Designing a minibinder against 2-deoxy-scyllo-inosamine dehydrogenase

The target, 2-deoxy-scyllo-inosamine dehydrogenase: MKAVQVVGYGKPLRMAEVAAPEVTGPHDVIVRIGGAGVCRTDLHILEGQWAEKSGVTLPYTIGHENAGWVHAVGSAVTNVAEGDKVIVHPLITCGLCRPCRSGDDVHCEQSAFPGIDTAGGYAEYLRTSARSVVRIGDSLEPADVAALADAGLTAYHAAAKAARKLRPGDRCVVIGAGGLGHIGIQVLKAMTAAELIVVDRNPDAVQLALAIGADHGVVAGGQHVEEVLESTGGQGAETVIDFVGEGGATRDGVAMLRRAGDYHVVGYGENIDIPTIDIISTEINFIGNLVGSYNDLCELMVLAAQGRVRLHTTKYPLDRFQDALDDLADGRIRGRAILIP

The starting binder: SFEQKILSELLELKKEMKEVLEKNGDSLSSSDKRELRKILNKNRRLMLLFFSMSSHSDDSSWGGDSSSDNLMIYIYRELKKVKREFERFVEKNR

This is the structural model for those sequences.
Amino acid sequence: MKAVQVVGYGKPLRMAEVAAPEVTGPHDVIVRIGGAGVCRTDLHILEGQWAEKSGVTLPYTIGHENAGWVHAVGSAVTNVAEGDKVIVHPLITCGLCRPCRSGDDVHCEQSAFPGIDTAGGYAEYLRTSARSVVRIGDSLEPADVAALADAGLTAYHAAAKAARKLRPGDRCVVIGAGGLGHIGIQVLKAMTAAELIVVDRNPDAVQLALAIGADHGVVAGGQHVEEVLESTGGQGAETVIDFVGEGGATRDGVAMLRRAGDYHVVGYGENIDIPTIDIISTEINFIGNLVGSYNDLCELMVLAAQGRVRLHTTKYPLDRFQDALDDLADGRIRGRAILIP
Amino acid sequence: SFEQKILSELLELKKEMKEVLEKNGDSLSSSDKRELRKILNKNRRLMLLFFSMSSHSDDSSWGGDSSSDNLMIYIYRELKKVKREFERFVEKNR
Repeated sequence: MKAVQVVGYGKPLRMAEVAAPEVTGPHDVIVRIGGAGVCRTDLHILEGQWAEKSGVTLPYTIGHENAGWVHAVGSAVTNVAEGDKVIVHPLITCGLCRPCRSGDDVHCEQSAFPGIDTAGGYAEYLRTSARSVVRIGDSLEPADVAALADAGLTAYHAAAKAARKLRPGDRCVVIGAGGLGHIGIQVLKAMTAAELIVVDRNPDAVQLALAIGADHGVVAGGQHVEEVLESTGGQGAETVIDFVGEGGATRDGVAMLRRAGDYHVVGYGENIDIPTIDIISTEINFIGNLVGSYNDLCELMVLAAQGRVRLHTTKYPLDRFQDALDDLADGRIRGRAILIP
Repeated sequence: SFEQKILSELLELKKEMKEVLEKNGDSLSSSDKRELRKILNKNRRLMLLFFSMSSHSDDSSWGGDSSSDNLMIYIYRELKKVKREFERFVEKNR
């Protein structure tokens, strides 16, 4: 099969002919790739000059945002069949550890990461597990949804946790309307009647947020905390979801939060620096979020099939992978870049 | 790059620990095997964090890059701790 390979650190990626993956275990699923999402982690792996001597076995295939069709199944696979459309959860999990049995399989003690420590989806075929494949509806095309496997999953996990606590008349602040935030807004709109207040430094991001279902848009220009407080009757919002996590967003987000409210951490880059007495006196909650579970991906794909969550995609043939990477690096991609074998 | 260095060290450390389990597994006590698996799990959690870099970045069409350098520095510091823990394990089981 054709695959995009890391052939040497500090060397360009190469299209290569490699052995196609085969069923080797009773729970294996071979997916014929219909779409593989391109992300900045793939750029970070390739950026700079790598030492030729690493612990990584070369050559290997990258890519962790995958959707396609079931090509072959192991003897014990019962959830999917040949020809089914599927999206692939970005982790291969054991199903036997306490986190997996609790439905929190992002914390699996035996996980593998296709495209990082095992073969990924920049190829015609991917070997994964029955535990990682989600059957998708006939109305969906693999190339249109592949990037929901990671970016969409991450936004869904946080937004859905928040939405389960939000009642009609509650206020939810979303900080950031970028790659995660714009998905999170659509999820919140689908799952709750809460008033959505979106805060971003970029006025164009705020306008998009309003277009996709936010009730209020606030440009972060120095008066935005006061503006959010005013729109919440001086009390602050019941929930803040921070997709940014840097540049003062955490301080601003805490200031927007009502007493006993929930602060969802999703973005990263700065410390949360708050005196313990202020946490005690306000009873605020800080909630970590990490990617999402297999069940989160199942639920997200229901929303996608209903047309309630959508991605914009720019599609490239697999043999044009370098054009996709160059366009991503130069900021020329609107939405998500998708490789089609 | 610094990301490449970290990834290569994470993968090398995983390989070394798995080789100890494979080559010495029958001579290790159940307690020693559990200890080595805990160290291996700490390394896996750092690999998950490395993977999550792109998952938790809101930098595509709407924002700038997150402070990925701070995350890489954190992963590197934790990786050095895991590496020392494995070295102590190997020394103890000579």

All structures and binding effects here are computed predictions; nothing has been measured.

Q: On the binder's second helix, R44 lies against target E109, Q110, S111 and F113, and F51 against target H64, P90, F113 and I116. Binder loop residue S60 has no lasting partner. What do R44->N, F51->M and S60->M do?

A: They bring a predicted gain, and this candidate becomes the baseline. N44 only grazes its neighbours, M51 trades target F113 for V291, and M60 reaches target N202. Flexible methionine may fit the largely nonpolar pocket better than a rigid ring, though no swap is tested alone.

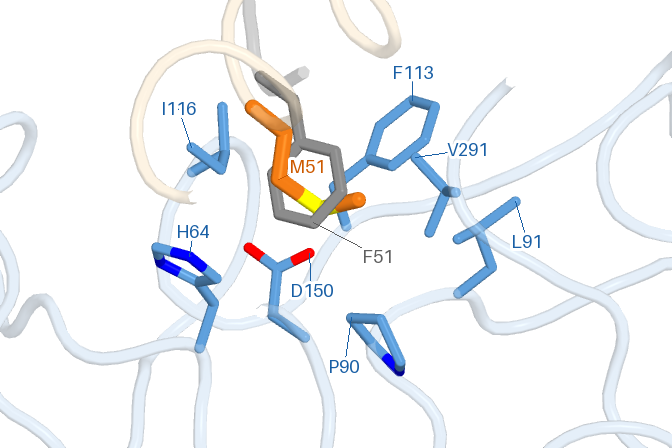
F51->M, with the old side chain gray, the new one orange, and target residues including H64, P90, I116 and V291 blue. These views use one predicted model apiece and draw its polar contacts as dashes; the text counts only contacts that most of the models share.

Q: Along the same helix, R37 brushes target Q110 and M53 rests on target T41, while S54 touches target C39 and hydrogen-bonds to T41, H64 and D150. How about R37->K, M53->F and S54->G?

A: The prediction is essentially unchanged, so the baseline stays. F53 meets target H44 and bonds through its backbone to Y268, while G54 keeps only the backbone bond to target T41. New and lost contacts may cancel.

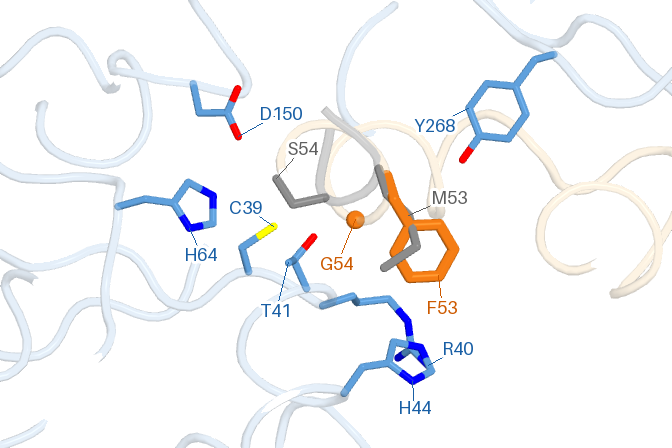
S54->G and M53->F, with target C39, T41, H44, H64, D150 and Y268.

Q: Second-helix residues N41 and M53 touch target E109 and T41 respectively, and S61 in the binder's loop hydrogen-bonds to target E246. What follows from N41->D, M53->Y and S61->F?

A: A predicted loss. Y53 shifts to target Y268, F61 gives up the E246 bond, and binder S54 loses its bonds to target H64 and D150. Those missing bonds may be the cost, along with placing acidic D41 against the target's acidic E109.

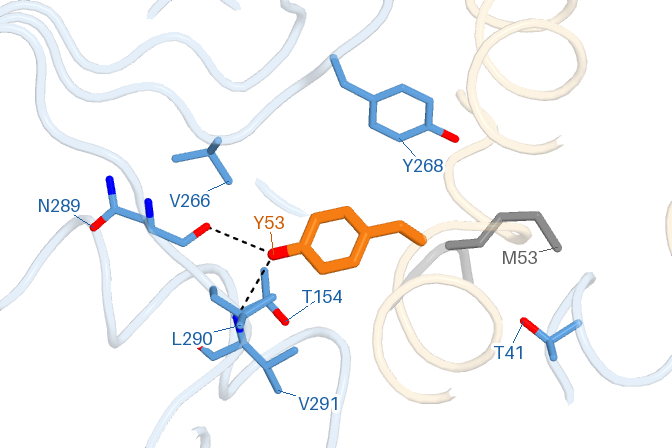
M53->Y, with target T41, V266 and Y268.

Q: In the second helix, R37 skims target Q110, H56 leans on target Y268, and D58 forms a salt bridge with target R336. Where do R37->Q, H56->Y and D58->P lead?

A: To a predicted loss. Y56 adds contacts with target L180 and V266, but the salt bridge disappears, as does binder D59's bond to target G179. Proline has neither a charge nor a backbone NH, and may distort this end of the helix.

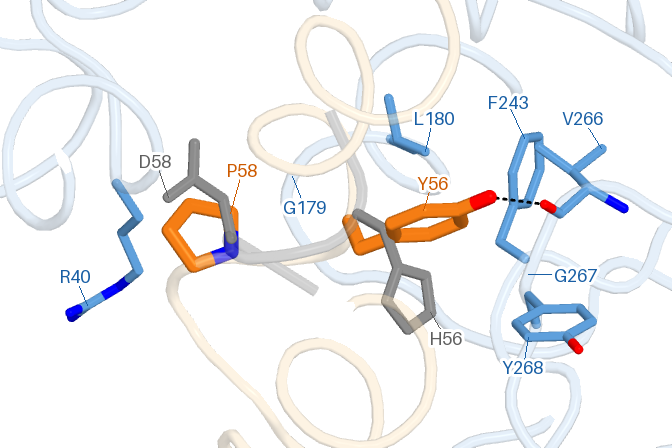
H56->Y and D58->P, with target R40, L180, V266 and Y268.

Q: E3, on the binder's first helix, touches target H44, while F50, on the second, covers target T41 and I45. What happens with E3->I and F50->M?

A: This candidate shows a predicted loss. I3 still meets H44, but M50 leaves I45 and hardly reaches T41. The broad phenylalanine ring probably covers this target helix better than a slender methionine.

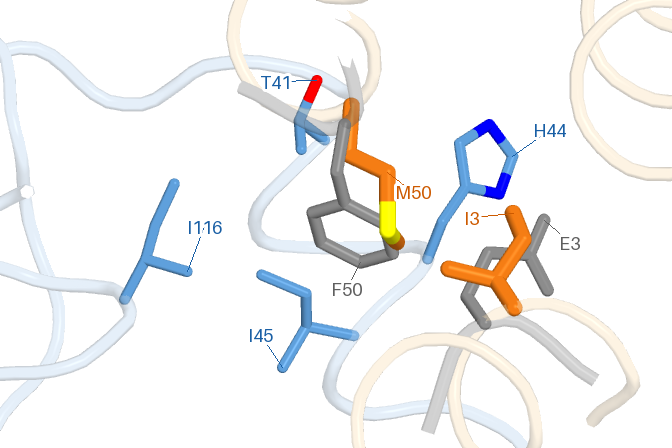
E3->I and F50->M, with target T41, H44 and I45.

Q: Second-helix S52 grazes target L290 and V291, S57 sits against target R40, and G63 in the binder's loop brushes target R201. How do S52->A, S57->E and G63->S fare?

A: They yield a predicted gain, and all enter the baseline. E57 stays against R40 and hydrogen-bonds to target H44, S63 bonds to target E246, and A52 makes only faint contact. An acid beside arginine and a hydroxyl beside glutamate are both plausible contributors.

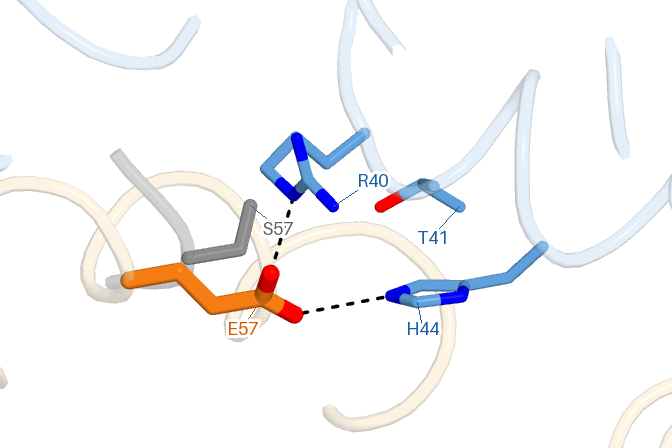
S57->E, with target R40, T41 and H44.

Q: Binder M51 now nestles among target H64, P90, F113 and I116, its backbone bonded to T41. On the third helix, D65 has no regular partner and S67 bonds to target E246. What of M51->I, D65->R and S67->M?

A: The result is a predicted loss. I51 retains only F113 and I116, M67 exchanges its hydrogen bond for contact with target Y268, and R65 stays unengaged. Short, branched isoleucine may lack methionine's reach into the pocket.

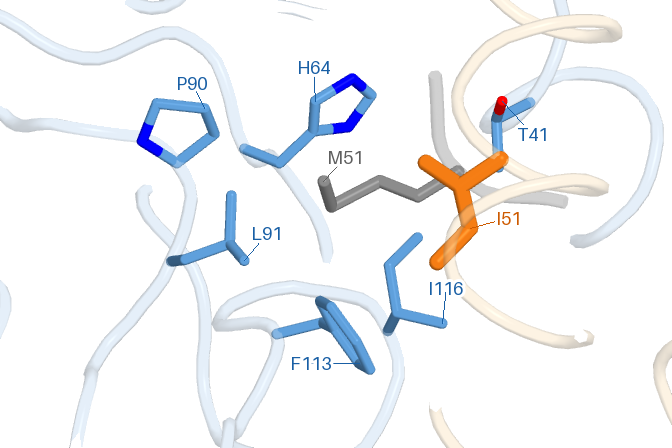
M51->I, with target H64, P90, F113 and I116.

Q: First-helix S8 touches the target's S54. Binder F50 covers target T41 and I45, M51 occupies its pocket, and H56 meets target L180, V266 and Y268, bonding to V266's backbone. What do S8->I, F50->L, M51->D and H56->T bring?

A: A large predicted loss. The binder cannot be placed reliably on the target, so there are no new contacts to interpret. Burying aspartate's charge in a mostly nonpolar pocket is one reasonable suspect.

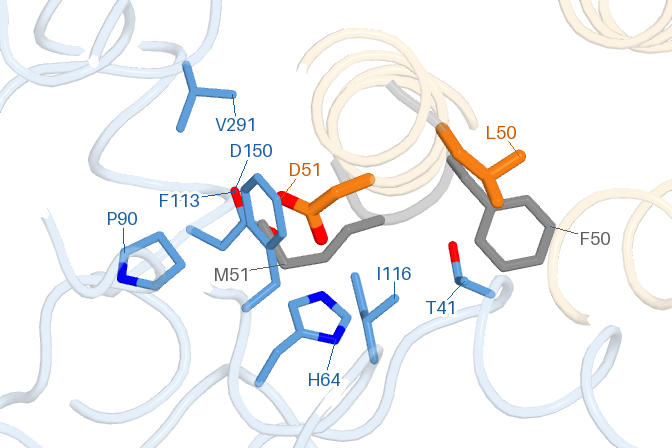
M51->D and F50->L, with target T41, H64, P90, F113 and I116.

Q: First-helix L11 touches target V56 and D117. D59, ending the second helix, hydrogen-bonds to the target backbone from G178 to G181, and binder M60 lies on target V244, E246 and Y268. What comes of L11->E, D59->Y and M60->R?

A: The predicted loss is large. Y59 moves to V244 and E246, R60 disengages, and E11 merely brushes target I116. Backbone NH groups where a glycine-rich loop enters a helix often cradle a negative charge, so removing the aspartate is probably costly.

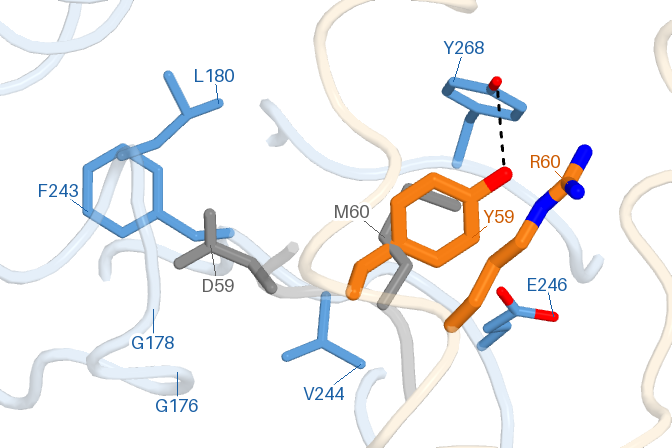
D59->Y and M60->R, with target G178, L180, V244, E246 and Y268.

Q: On the first helix, S8 meets target S54, L11 meets target V56 and D117, and K14 forms a salt bridge with D117 and bonds to target S111's backbone. And S8->L, L11->A and K14->L?

A: Together they cause a large predicted loss. L8 adds target Y9, but A11 scarcely reaches V56, and L14 makes neither of lysine's polar links. This patch seems to need bulk at binder position 11, positive charge at 14, or both.

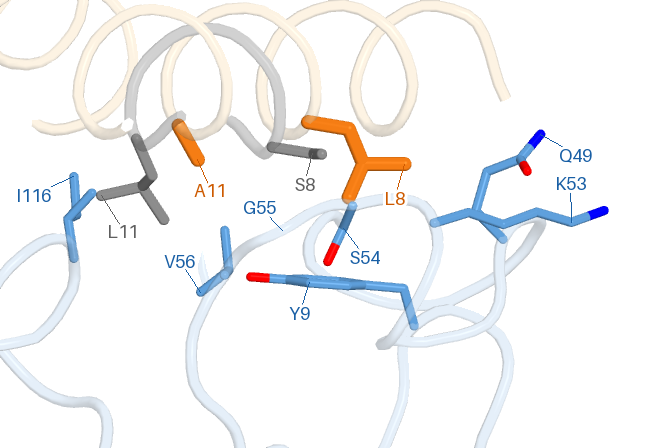
S8->L and L11->A, with target Y9, S54 and V56.

Q: Binder L7 rests on target I45, and L11 on target V56 and D117. In the second helix, N41 touches target E109 and H56 bonds to target V266. How do L7->A, L11->P, N41->Y and H56->L compare with the baseline?

A: They register a predicted loss. A7 lets go of I45, P11 keeps only D117, and Y41 stays on E109. L56 holds histidine's neighbours without the hydrogen bond. Thinner nonpolar contact may contribute, and proline may strain the first helix.

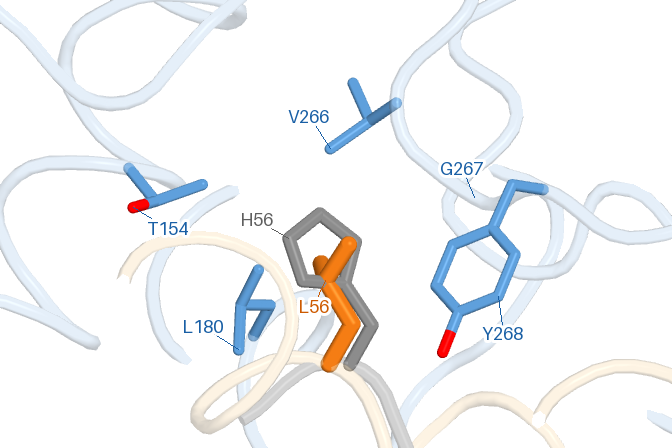
H56->L, with target L180, V266 and Y268.

Q: With binder L7 against target I45 and binder S8 against target S54, what is the effect of L7->W and S8->K?

A: A large predicted loss follows. Both keep their partners, and W7 even adds target Y60 and a bond to I116's backbone. Elsewhere, binder Q4 leaves target W50 and M51 leaves target F113. The local contacts do not explain the result, though bulkier side chains might displace the helix.

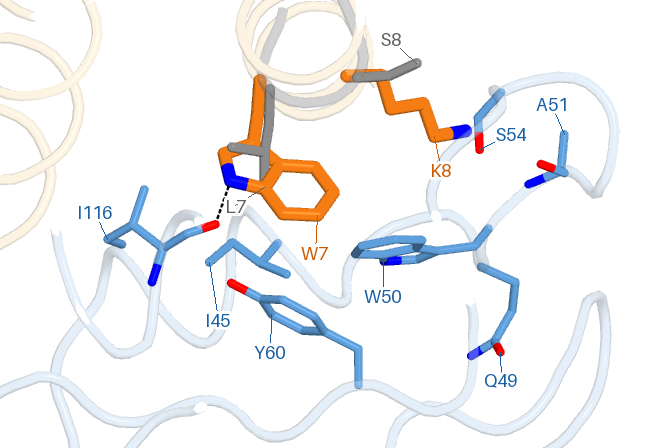
L7->W and S8->K, with target I45, S54, Y60 and I116.

Q: Back on the second helix, R37 grazes target Q110, and the binder's S54 touches target R40 and T41. What do R37->I and S54->G produce?

A: A predicted gain, and both join the baseline. I37 settles against Q110, G54 bonds through its backbone to T41, and binder E57 now also rests against target H44. Isoleucine may sit more snugly than arginine. S54->G also appeared in the neutral candidate, so its own contribution is uncertain.

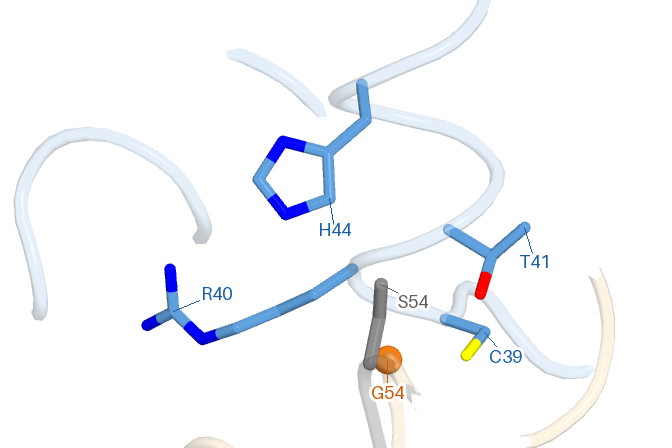
S54->G, with target C39, R40, T41 and H44.

Q: Binder L11 still touches target V56 and D117, while loop S63 and third-helix S67 both hydrogen-bond to target E246. What happens under L11->H, S63->R and S67->L?

A: This candidate suffers a large predicted loss. H11 keeps its neighbours and adds bonds to target Y9 and I116, but R63 touches E246 without bonding and L67 falls out of contact. Small hydroxyl side chains may suit E246 better, and histidine may be too polar to replace leucine.

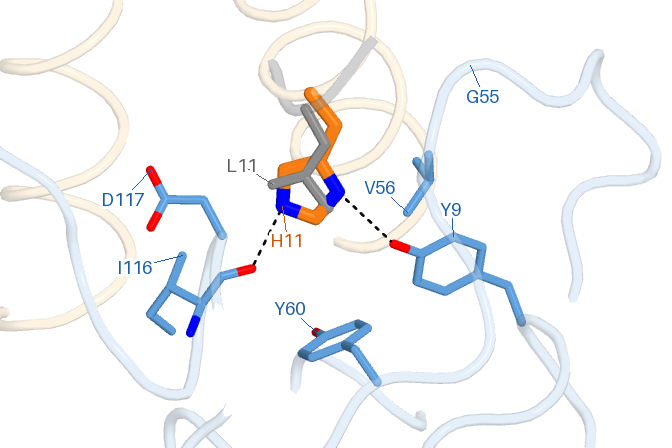
L11->H, with target Y9, V56, I116 and D117.

Q: First-helix K23 makes no lasting contact, while binder H56 bonds to target V266 and binder S63 to target E246. Where do K23->E, H56->I and S63->G take the design?

A: To a predicted loss. E23 remains unengaged, I56 keeps target L180 and Y268 but loses V266, and G63 only skims target R201 and E246. The vanished hydrogen bonds are a likely cause, although the earlier Y56 candidate bonded to V266 and still lost ground.

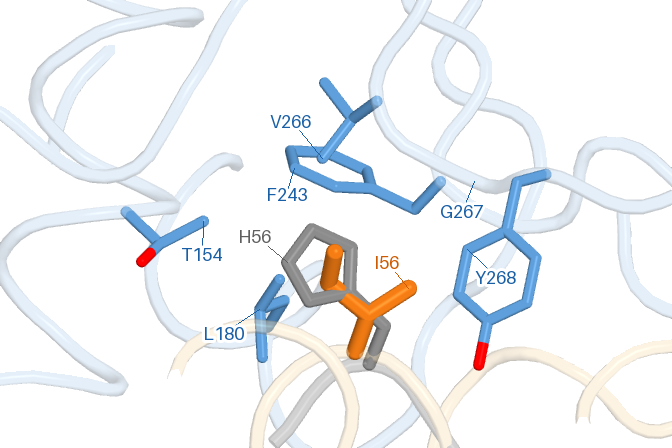
H56->I, with target L180, V266 and Y268.

Q: First-helix M17 has no stable partner, and third-helix S68 brushes target H44 and Y268. On the second helix, N41 touches target E109 and R45 hydrogen-bonds to target V106 and H107. What about M17->I, N41->G, R45->Q and S68->V?

A: They give a predicted gain and are all kept. Q45 loses arginine's bonds, G41 hardly meets E109, and I17 and V68 add no contacts. Binder I37 now reaches target E109, and binder L40 target Q110. Glycine may let the helix settle closer, but the contacts do not clearly explain the gain.

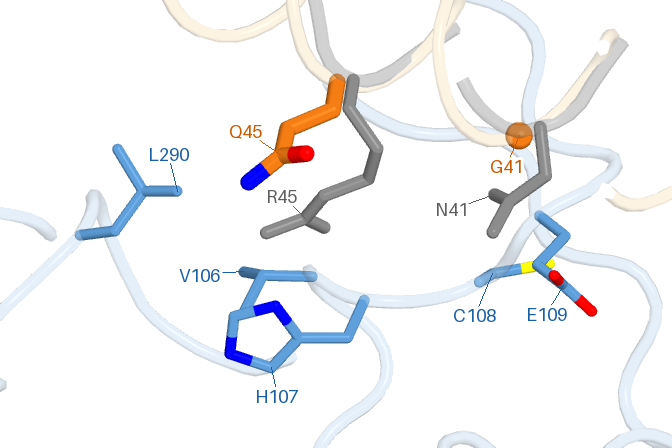
R45->Q and N41->G, with target V106, H107 and E109.

That candidate is the best overall, a large predicted gain over the start with a confidently modelled interface. It carries M17->I, R37->I, N41->G, R44->N, R45->Q, F51->M, S52->A, S54->G, S57->E, S60->M, G63->S and S68->V.

The final binder: SFEQKILSELLELKKEIKEVLEKNGDSLSSSDKRELIKILGKNNQLMLLFMAMGSHEDDMSWSGDSSVDNLMIYIYRELKKVKREFERFVEKNR

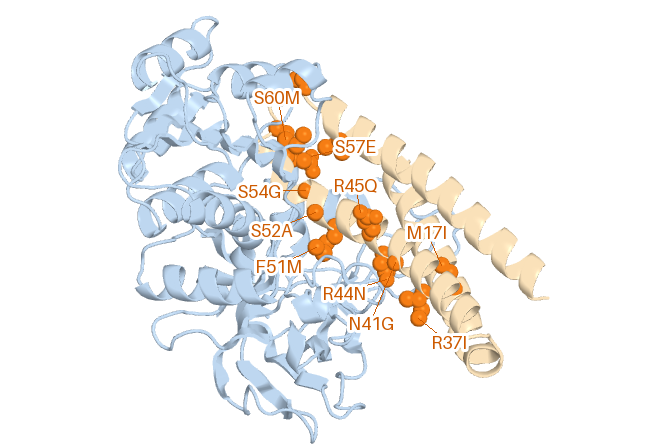
The whole final complex, with the target pale blue, the binder pale orange, and side chains that differ from the start as orange spheres.

What does this target want from a binder? Since the swaps come in groups, each preference is an inference. On the binder's first helix, the predictions favor leucines at 7 and 11 for target I45 and V56, a small serine at 8, and lysine at 14 for target D117. On the second, they favor isoleucine at 37 by target Q110, an aromatic ring at 50 over target T41 and I45, and flexible methionine at 51 among target H64, P90 and I116.

Further along, they favor histidine at 56 against target V266, glutamate at 57 by target R40 and H44, and aspartates at 58 and 59 facing the target's glycine-rich loop. Binder M60 and the unaltered W62 supply bulk around target V244, while serines at 61, 63 and 67 bond to target E246 through backbone or side chain.

The predictions disfavor acids at binder positions 11 and 51, proline in the contacting helices, much larger or smaller side chains at 7, and trading the hydrogen bonds of D59 or those serines for extra bulk.